The target is an LpdD-like chaperone-like domain-containing protein from Desulfovibrio. Its site is a set of strands and adjoining loops that mixes hydrophobic, polar and charged side chains, and the binder is a helical miniprotein of 72 residues. All structures and outcomes here are computed predictions, and none is measured in a lab.

Target sequence: MRFCLRRGRLKLELRVRHLGRDLQIILSGGAAHLGAVALAAPDKASETALFVLPGHREDQLARRMARRMADALKCVVCVSAGIHYDDISREEIAAVEDMADALTERCLADLAAKQKDATC

Starting binder: SSSLSPEELLERAFEAGREGRKEEAYELLREALRRPDADRIIYLMIAQLAAAIDPNSEDYRRYFREVARRLS

Modelled complex:
């Protein structure tokens, strides 16, 4: 599955794949580079971040997305995030975070609809 | 220690991928995939790193399918 959102020059893509009962998610934007990777389990109080770039917002973004989806879907979720825009402003950074959250909710809504259809 | 853990192999693959050394990164992921002490979390991370390093490569699609088979 793929979800995309644009705001001005910002474009984010969310790629979602099932790995058995668990999820693989790739969040990308701009001159995408390997940024951060986060993993969350639904029954754990903490996130496990396996790979983190020091001082990058991608780390916290990946962790937040993984936590939100793992808790909602009751499965292990792994998120990689790689977002790079030259001369990104403070307002654009906030927009990226909002866009990532919006993509997360769109993905959860779509997966909930598909789970309802599969059960029926 | 004479051998790397699955986690250490993933960390090295991550660093190689960040530096643009894709072939080395995929070789480290193959080694992690062969480790008998790799668990379900390691398999998920292998597929994730393969996809993150080069989402358009044949290597990504191969690793993703193999990991999906092992997790099913």
């Amino acid at each position: 599955m793929r979800f995309c959102l644009r705001r001005g020059r910002l474009k984010l893509e969310l790629r979602v794949r099932h790995l058995g009962r668990d999820l693989q998610i790739i969040l990308s934007g701009g001159a995408a580079h390997l940024g951060a990777v986060a993993l969350a389990a639904p029954d754990k109080a903490s996130e496990t971040a396996l790979f983190v770039l020091p001082g990058h917002r991608e780390d916290q973004l990946a962790r937040r997305m993984a936590r939100r989806m793992a808790d909602a879907l009751k499965c292990v979720v792994c998120v990689s995030a790689g977002i790079h825009y030259d001369d990104i402003s403070r307002e654009e950074i906030a927009a990226v975070e909002d866009m990532a959250d919006a993509l997360t909710e769109r993905c959860l809504a779509d997966l909930a609809a598909k789970q309802k259809d599969a059960t029926c | 220690s004479s051998s790397l853990s699955p986690e250490e192999l993933l960390e090295r693959a991550f660093e190689a991928g960040r530096e643009g050394r894709k072939e080395e990164a995929y070789e480290l992921l193959r080694e992690a995939l062969r480790r008998p002490d790799a668990d379900r979390i390691i398999y998920l991370m292998i597929a994730q790193l393969a996809a993150a390093i080069d989402p358009n490569s044949e290597d990504y699609r191969r690793y993703f399918r193999e990991v999906a088979r092992r997790l099913s």

At the start, binder helix 1 lays L10, F14 and R18 against a patch formed by target L34, G35, V37 and F51. Helix 3 adds hydrophobic contacts through I41, L44 and M45, and polar ones through R40, A47 and Q48. Every change below is made in the binder, and each trial builds on, and is compared with, the best design so far.

Trial 1, L10E+L49I, is predicted to impair binding severely. Binder L10 rests on target F51, and binder L49 grazes target V37. The variant cannot be placed reliably. A charge beside the aromatic ring is a plausible cause, but the two changes are not separated.

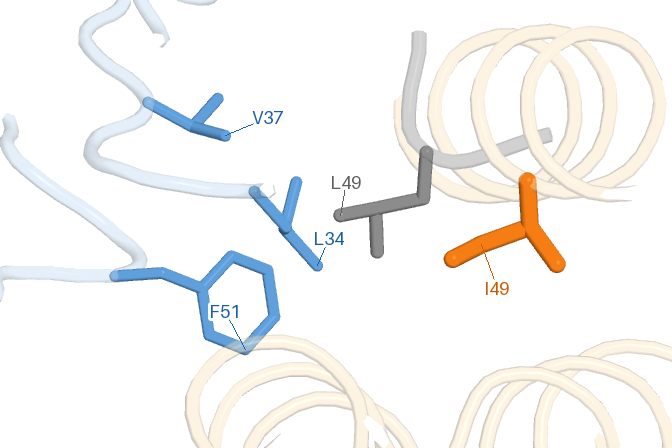
L49I overlaid on the earlier pose, with the old side chain gray, the new one orange, and target L34, V37 and F51 blue. These views use one predicted model apiece and draw its polar contacts as dashes; a bond that most other predictions lack is treated as absent in the text.

In trial 2, F14I makes the modelled interaction much weaker. The original ring covers target L34, G35 and V37, and without it no dependable arrangement emerges. A shorter, branched side chain probably cannot span that patch.

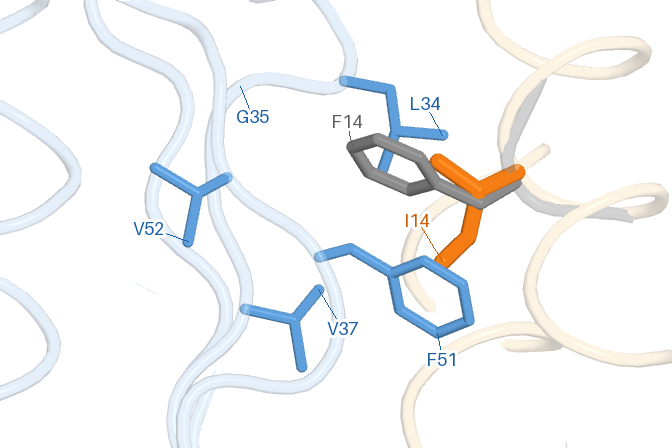
F14I overlaid on the earlier pose, near target L34, G35 and V37.

Trial 3, R40S, is predicted to be harmful. Binder R40 forms a salt bridge with target D22, despite the like charge of target R21 nearby. The variant's placement is uncertain, but serine seems too short to offer a replacement contact.

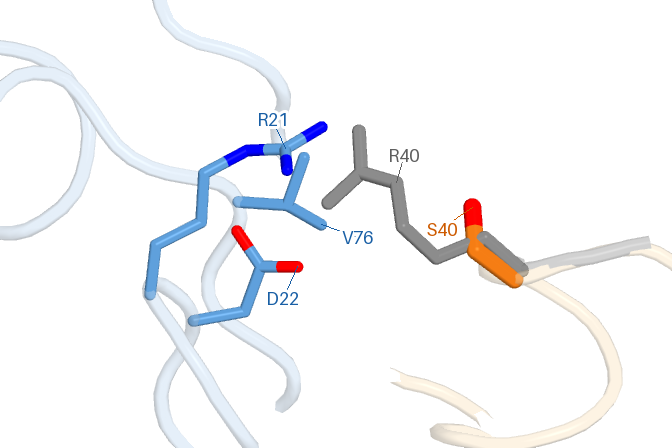
R40S overlaid on the earlier pose, near target R21, D22 and V76.

Trial 4, A68E, is predicted to improve binding greatly. On helix 4, alanine hardly reaches target L19, whereas glutamate lies against it and forms a salt bridge with target R17. Binder R40 also gains a hydrogen bond to the target L19 backbone. Both length and charge appear useful, and A68E is carried forward.

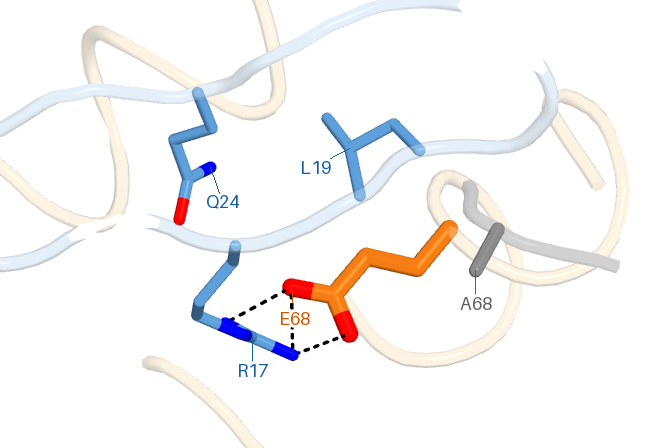
A68E with target R17, L19 and Q24.

With I41M+A47N in trial 5, the modelled interaction gets weaker. Binder position 41 keeps target L39 but loses target T48 and V76. Binder N47 retains the backbone hydrogen bond to target Q24 and adds contact with target L19, so the lost isoleucine packing is the likelier cost.

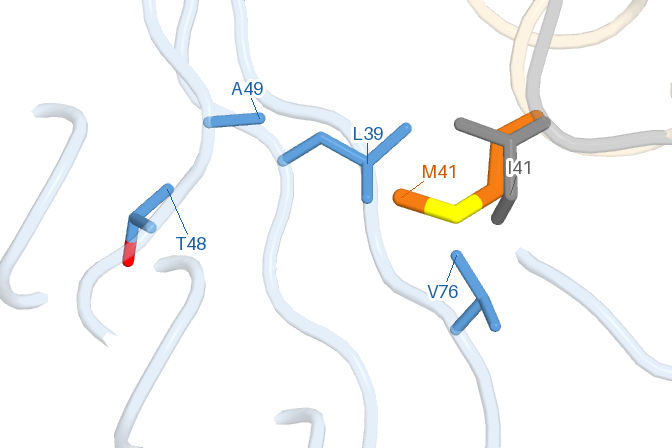
I41M with target L39, T48 and V76.

Trial 6, Q48S+E68A, is predicted to be very harmful. Binder Q48 hydrogen-bonds to target S80 and the target I25 backbone, and serine no longer reaches the latter. Alanine at 68 gives up the salt bridge with target R17. Both losses may contribute.

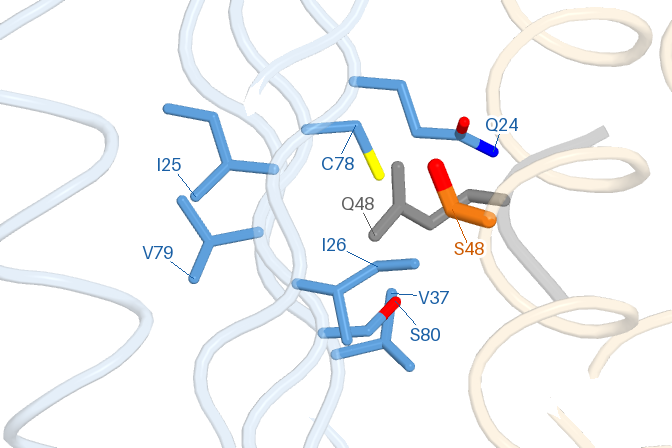
Q48S with target I25, C78 and S80.

In trial 7, G17M+R18Y+S72T leaves the modelled interaction far weaker. Binder M17 settles against target L34, binder Y18 keeps contact with target L53, and the binder's last residue loses a marginal contact. These local effects explain little, though elsewhere binder E68 loses its salt bridge.

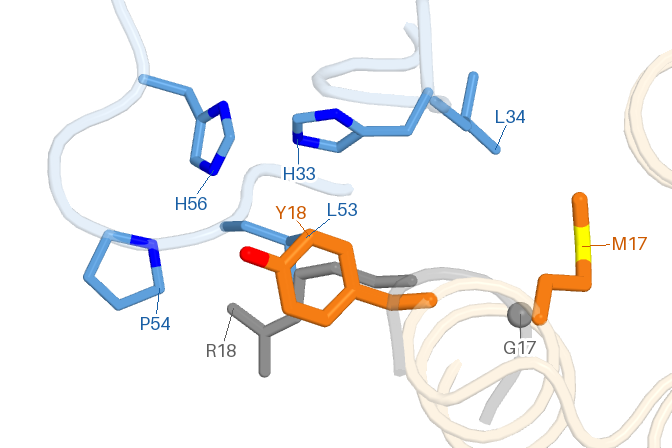
R18Y and G17M with target L34, L53 and H56.

Trial 8, E11F+Q48I, is predicted to impair binding sharply. Beforehand, binder E11 touches target F51 and binder Q48 bonds to target I25 and S80. The new contacts are too uncertain to read, but an isoleucine side chain cannot make those hydrogen bonds, which may account for the drop.

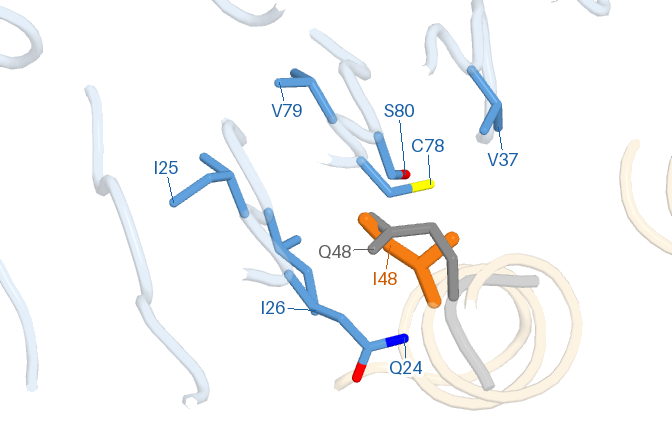
Q48I with target Q24, I25 and S80.

For trial 9, L10D+F14I+A47G, the prediction is much weaker binding, and the complex has no trustworthy arrangement. F14I is already damaging alone. Putting a charge beside target F51 and a flexible glycine beside target Q24 may add to that.

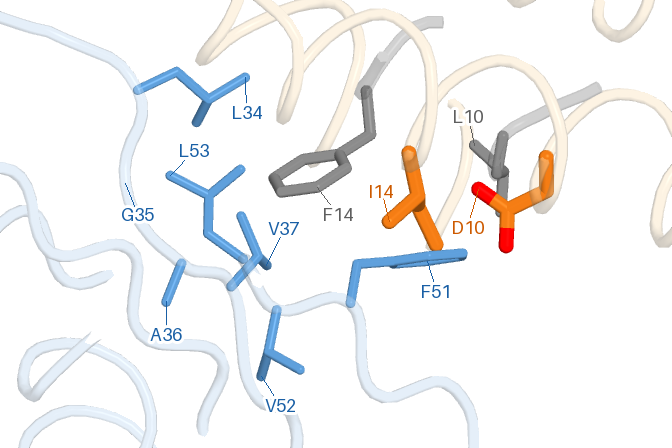
F14I and L10D overlaid on the earlier pose, near target L34, V37 and F51.

Trial 10, A52L, is predicted to be very harmful. Alanine only brushes target I26, L34 and S80, while leucine presses against the last two. However, binder F14 loses target G35 and V37. The added bulk seems to displace a more valuable contact, so a gain at one position must be weighed against the whole interface.

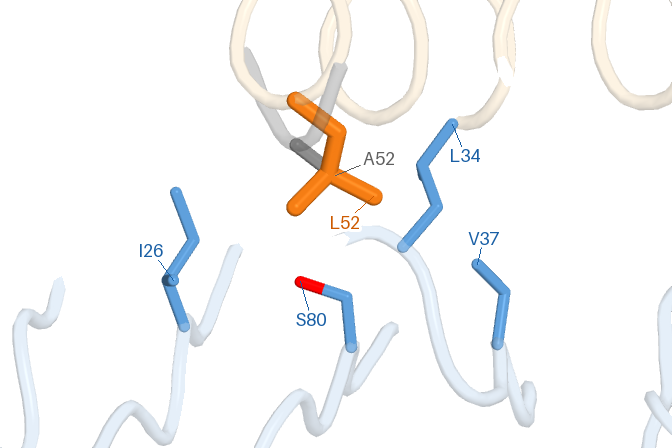
A52L with target I26, L34 and S80.

In trial 11, F14Y+Q48G+S72L greatly weakens the modelled interaction. Tyrosine gains hydrogen bonds to the target backbone but stops packing against target A36 and V37, among others. Glycine loses the bond to target I25, and binder L72 finds no lasting partner. The new bonds apparently cannot repay the combined losses.

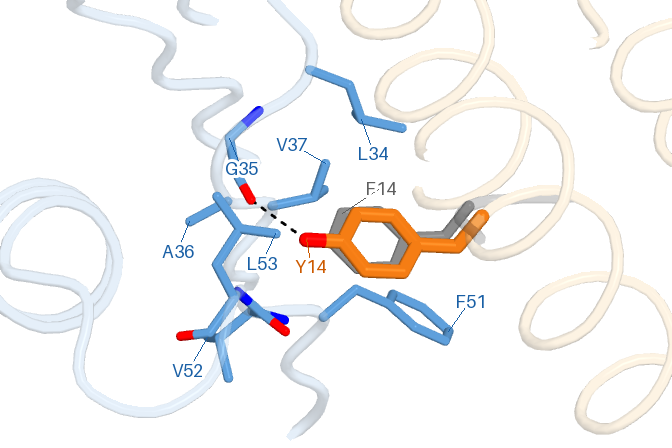
F14Y with target G35, V37, V52 and L53.

Trial 12, E68Q, is predicted to impair binding strongly. Glutamine still lies against target L19 but cannot form the salt bridge with target R17. Because the two side chains are nearly the same size, this points to charge as the main benefit of binder E68.

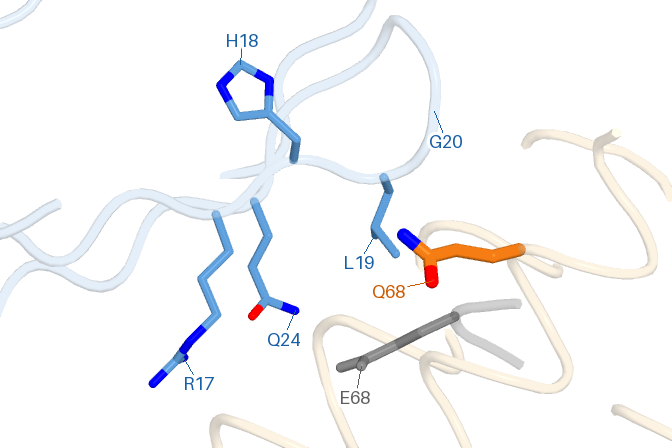
E68Q with target R17 and L19.

With A51G+A52G+R61E in trial 13, the modelled interaction gets stronger. Both glycines, like the alanines before them, only skim the target. At binder position 61, a like charge near target R17 becomes a salt bridge, the most obvious explanation, though it is not tested alone. Binder N56 and Y60 also gain hydrogen bonds to target R15 and Q24, respectively. All three changes are kept.

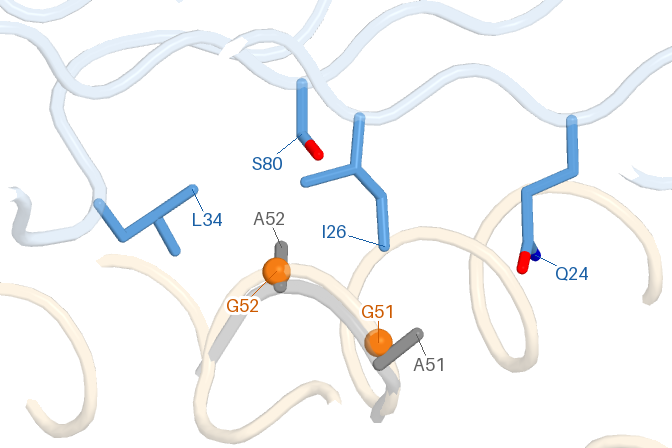
A52G and A51G with target Q24, I26, L34 and S80.

Trial 14, E11D+Q48R, is predicted to be highly harmful, and the binder's position becomes uncertain. Binder Q48 fits among target Q24, I25, C78, V79 and S80, where a longer, charged arginine probably cannot reproduce its bonds. Shortening binder E11 could also cost its contact with target F51.

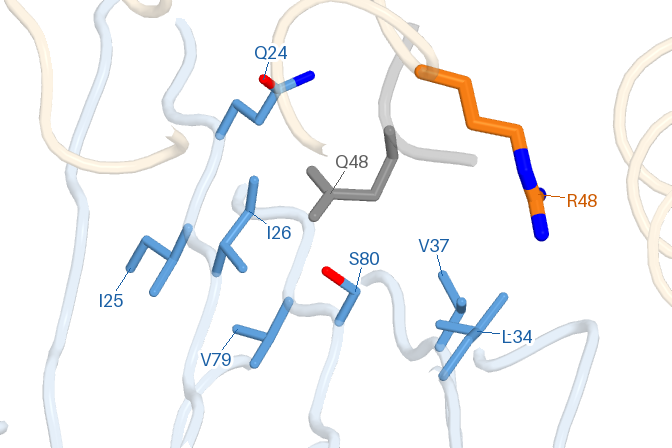
Q48R overlaid on the earlier pose, near target Q24, I25 and S80.

Trial 15, L10I+R40W+A47S, is predicted to be harmless, with binding about unchanged. Tryptophan trades the salt bridge to target D22 for packing against target V76, serine hydrogen-bonds to target Q24, and isoleucine loosens the contact with target F51. Gains and losses may cancel, and the changes are not kept.

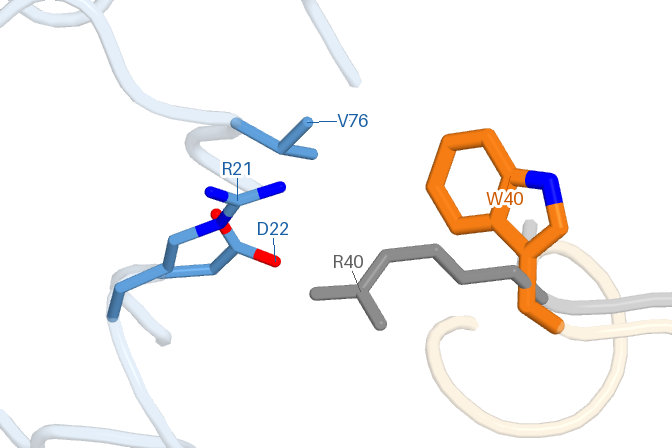
R40W with target R21, D22 and V76.

In trial 16, G52A+N56D is predicted to be helpful. The restored methyl group meets target L34, and in the binder's loop, aspartate turns a hydrogen bond with target R15 into a salt bridge. Either could supply the gain, and both are carried forward.

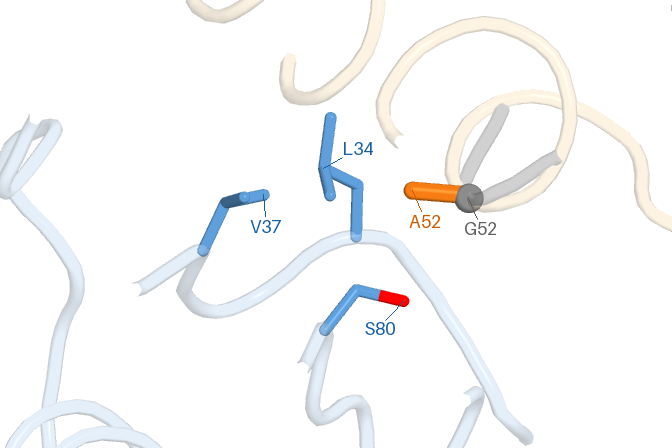
G52A with target L34, V37 and S80.

Trial 17, G51A+P55L+V67T, makes the modelled interaction much weaker. Binder L55 adds contact with target I26, but its neighbour D56 loses the salt bridge to target R15. Threonine largely lets go of target L19, and alanine adds little. Removing proline may reshape the loop, although the lost valine packing could matter too.

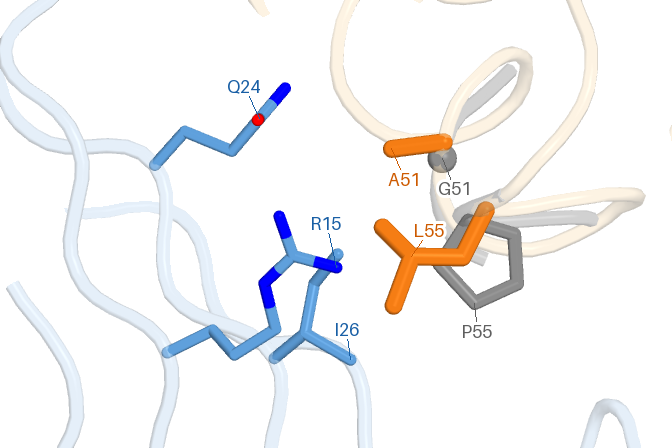
P55L and G51A with target R15, Q24 and I26.

Trial 18, E11L+F14Q, is predicted to impair binding. Binder F14 spreads across target L34 through V37, L53 and P54, whereas glutamine rests only on target V52. Binder L11 makes no consistent contact. Losing the broad aromatic surface is the likely cause.

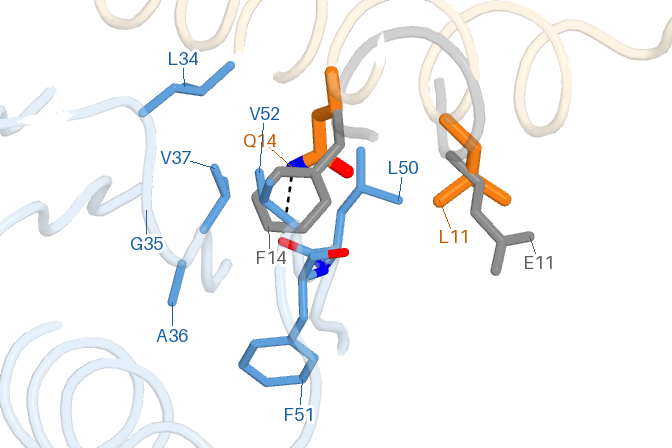
F14Q and E11L with target L34, V37 and V52.

The best design overall comes from trial 16. It differs from the start by A51G+N56D+R61E+A68E and is predicted to bind far better, with a confidently modelled interface.

Final binder: SSSLSPEELLERAFEAGREGRKEEAYELLREALRRPDADRIIYLMIAQLAGAIDPDSEDYERYFREVERRLS

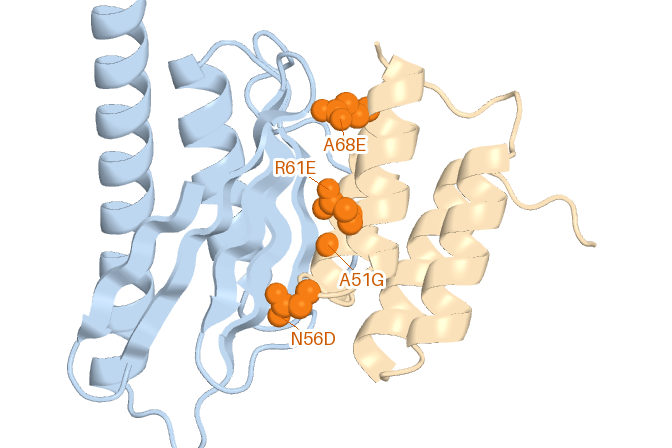
The final complex, with the target pale blue, the binder pale orange and side chains that differ from the start as orange spheres.

The predictions favor a binder with two anchors: phenylalanine at 14, covering target L34 through V37, and glutamine at 48, hydrogen-bonding to target S80 and the target I25 backbone. Around them, binder I41, L44 and M45 supply hydrophobic packing, and binder F64 and V67 cover target L19. They also favor acidic side chains at binder positions 56, 61 and 68, near target R15 and R17. Only position 68 is tested alone, and in the final model it lies against target L19 while binder E61 holds the salt bridge to target R17.

Binder position 52 appears to need a small side chain, and position 40 one large enough to reach target D22 or V76. The predictions argue against replacing either anchor, adding bulk at 52 or neutralizing 68. Less directly, because the evidence comes from combined changes, they also argue against an acidic residue at 10 and against disturbing the loop that presents binder D56.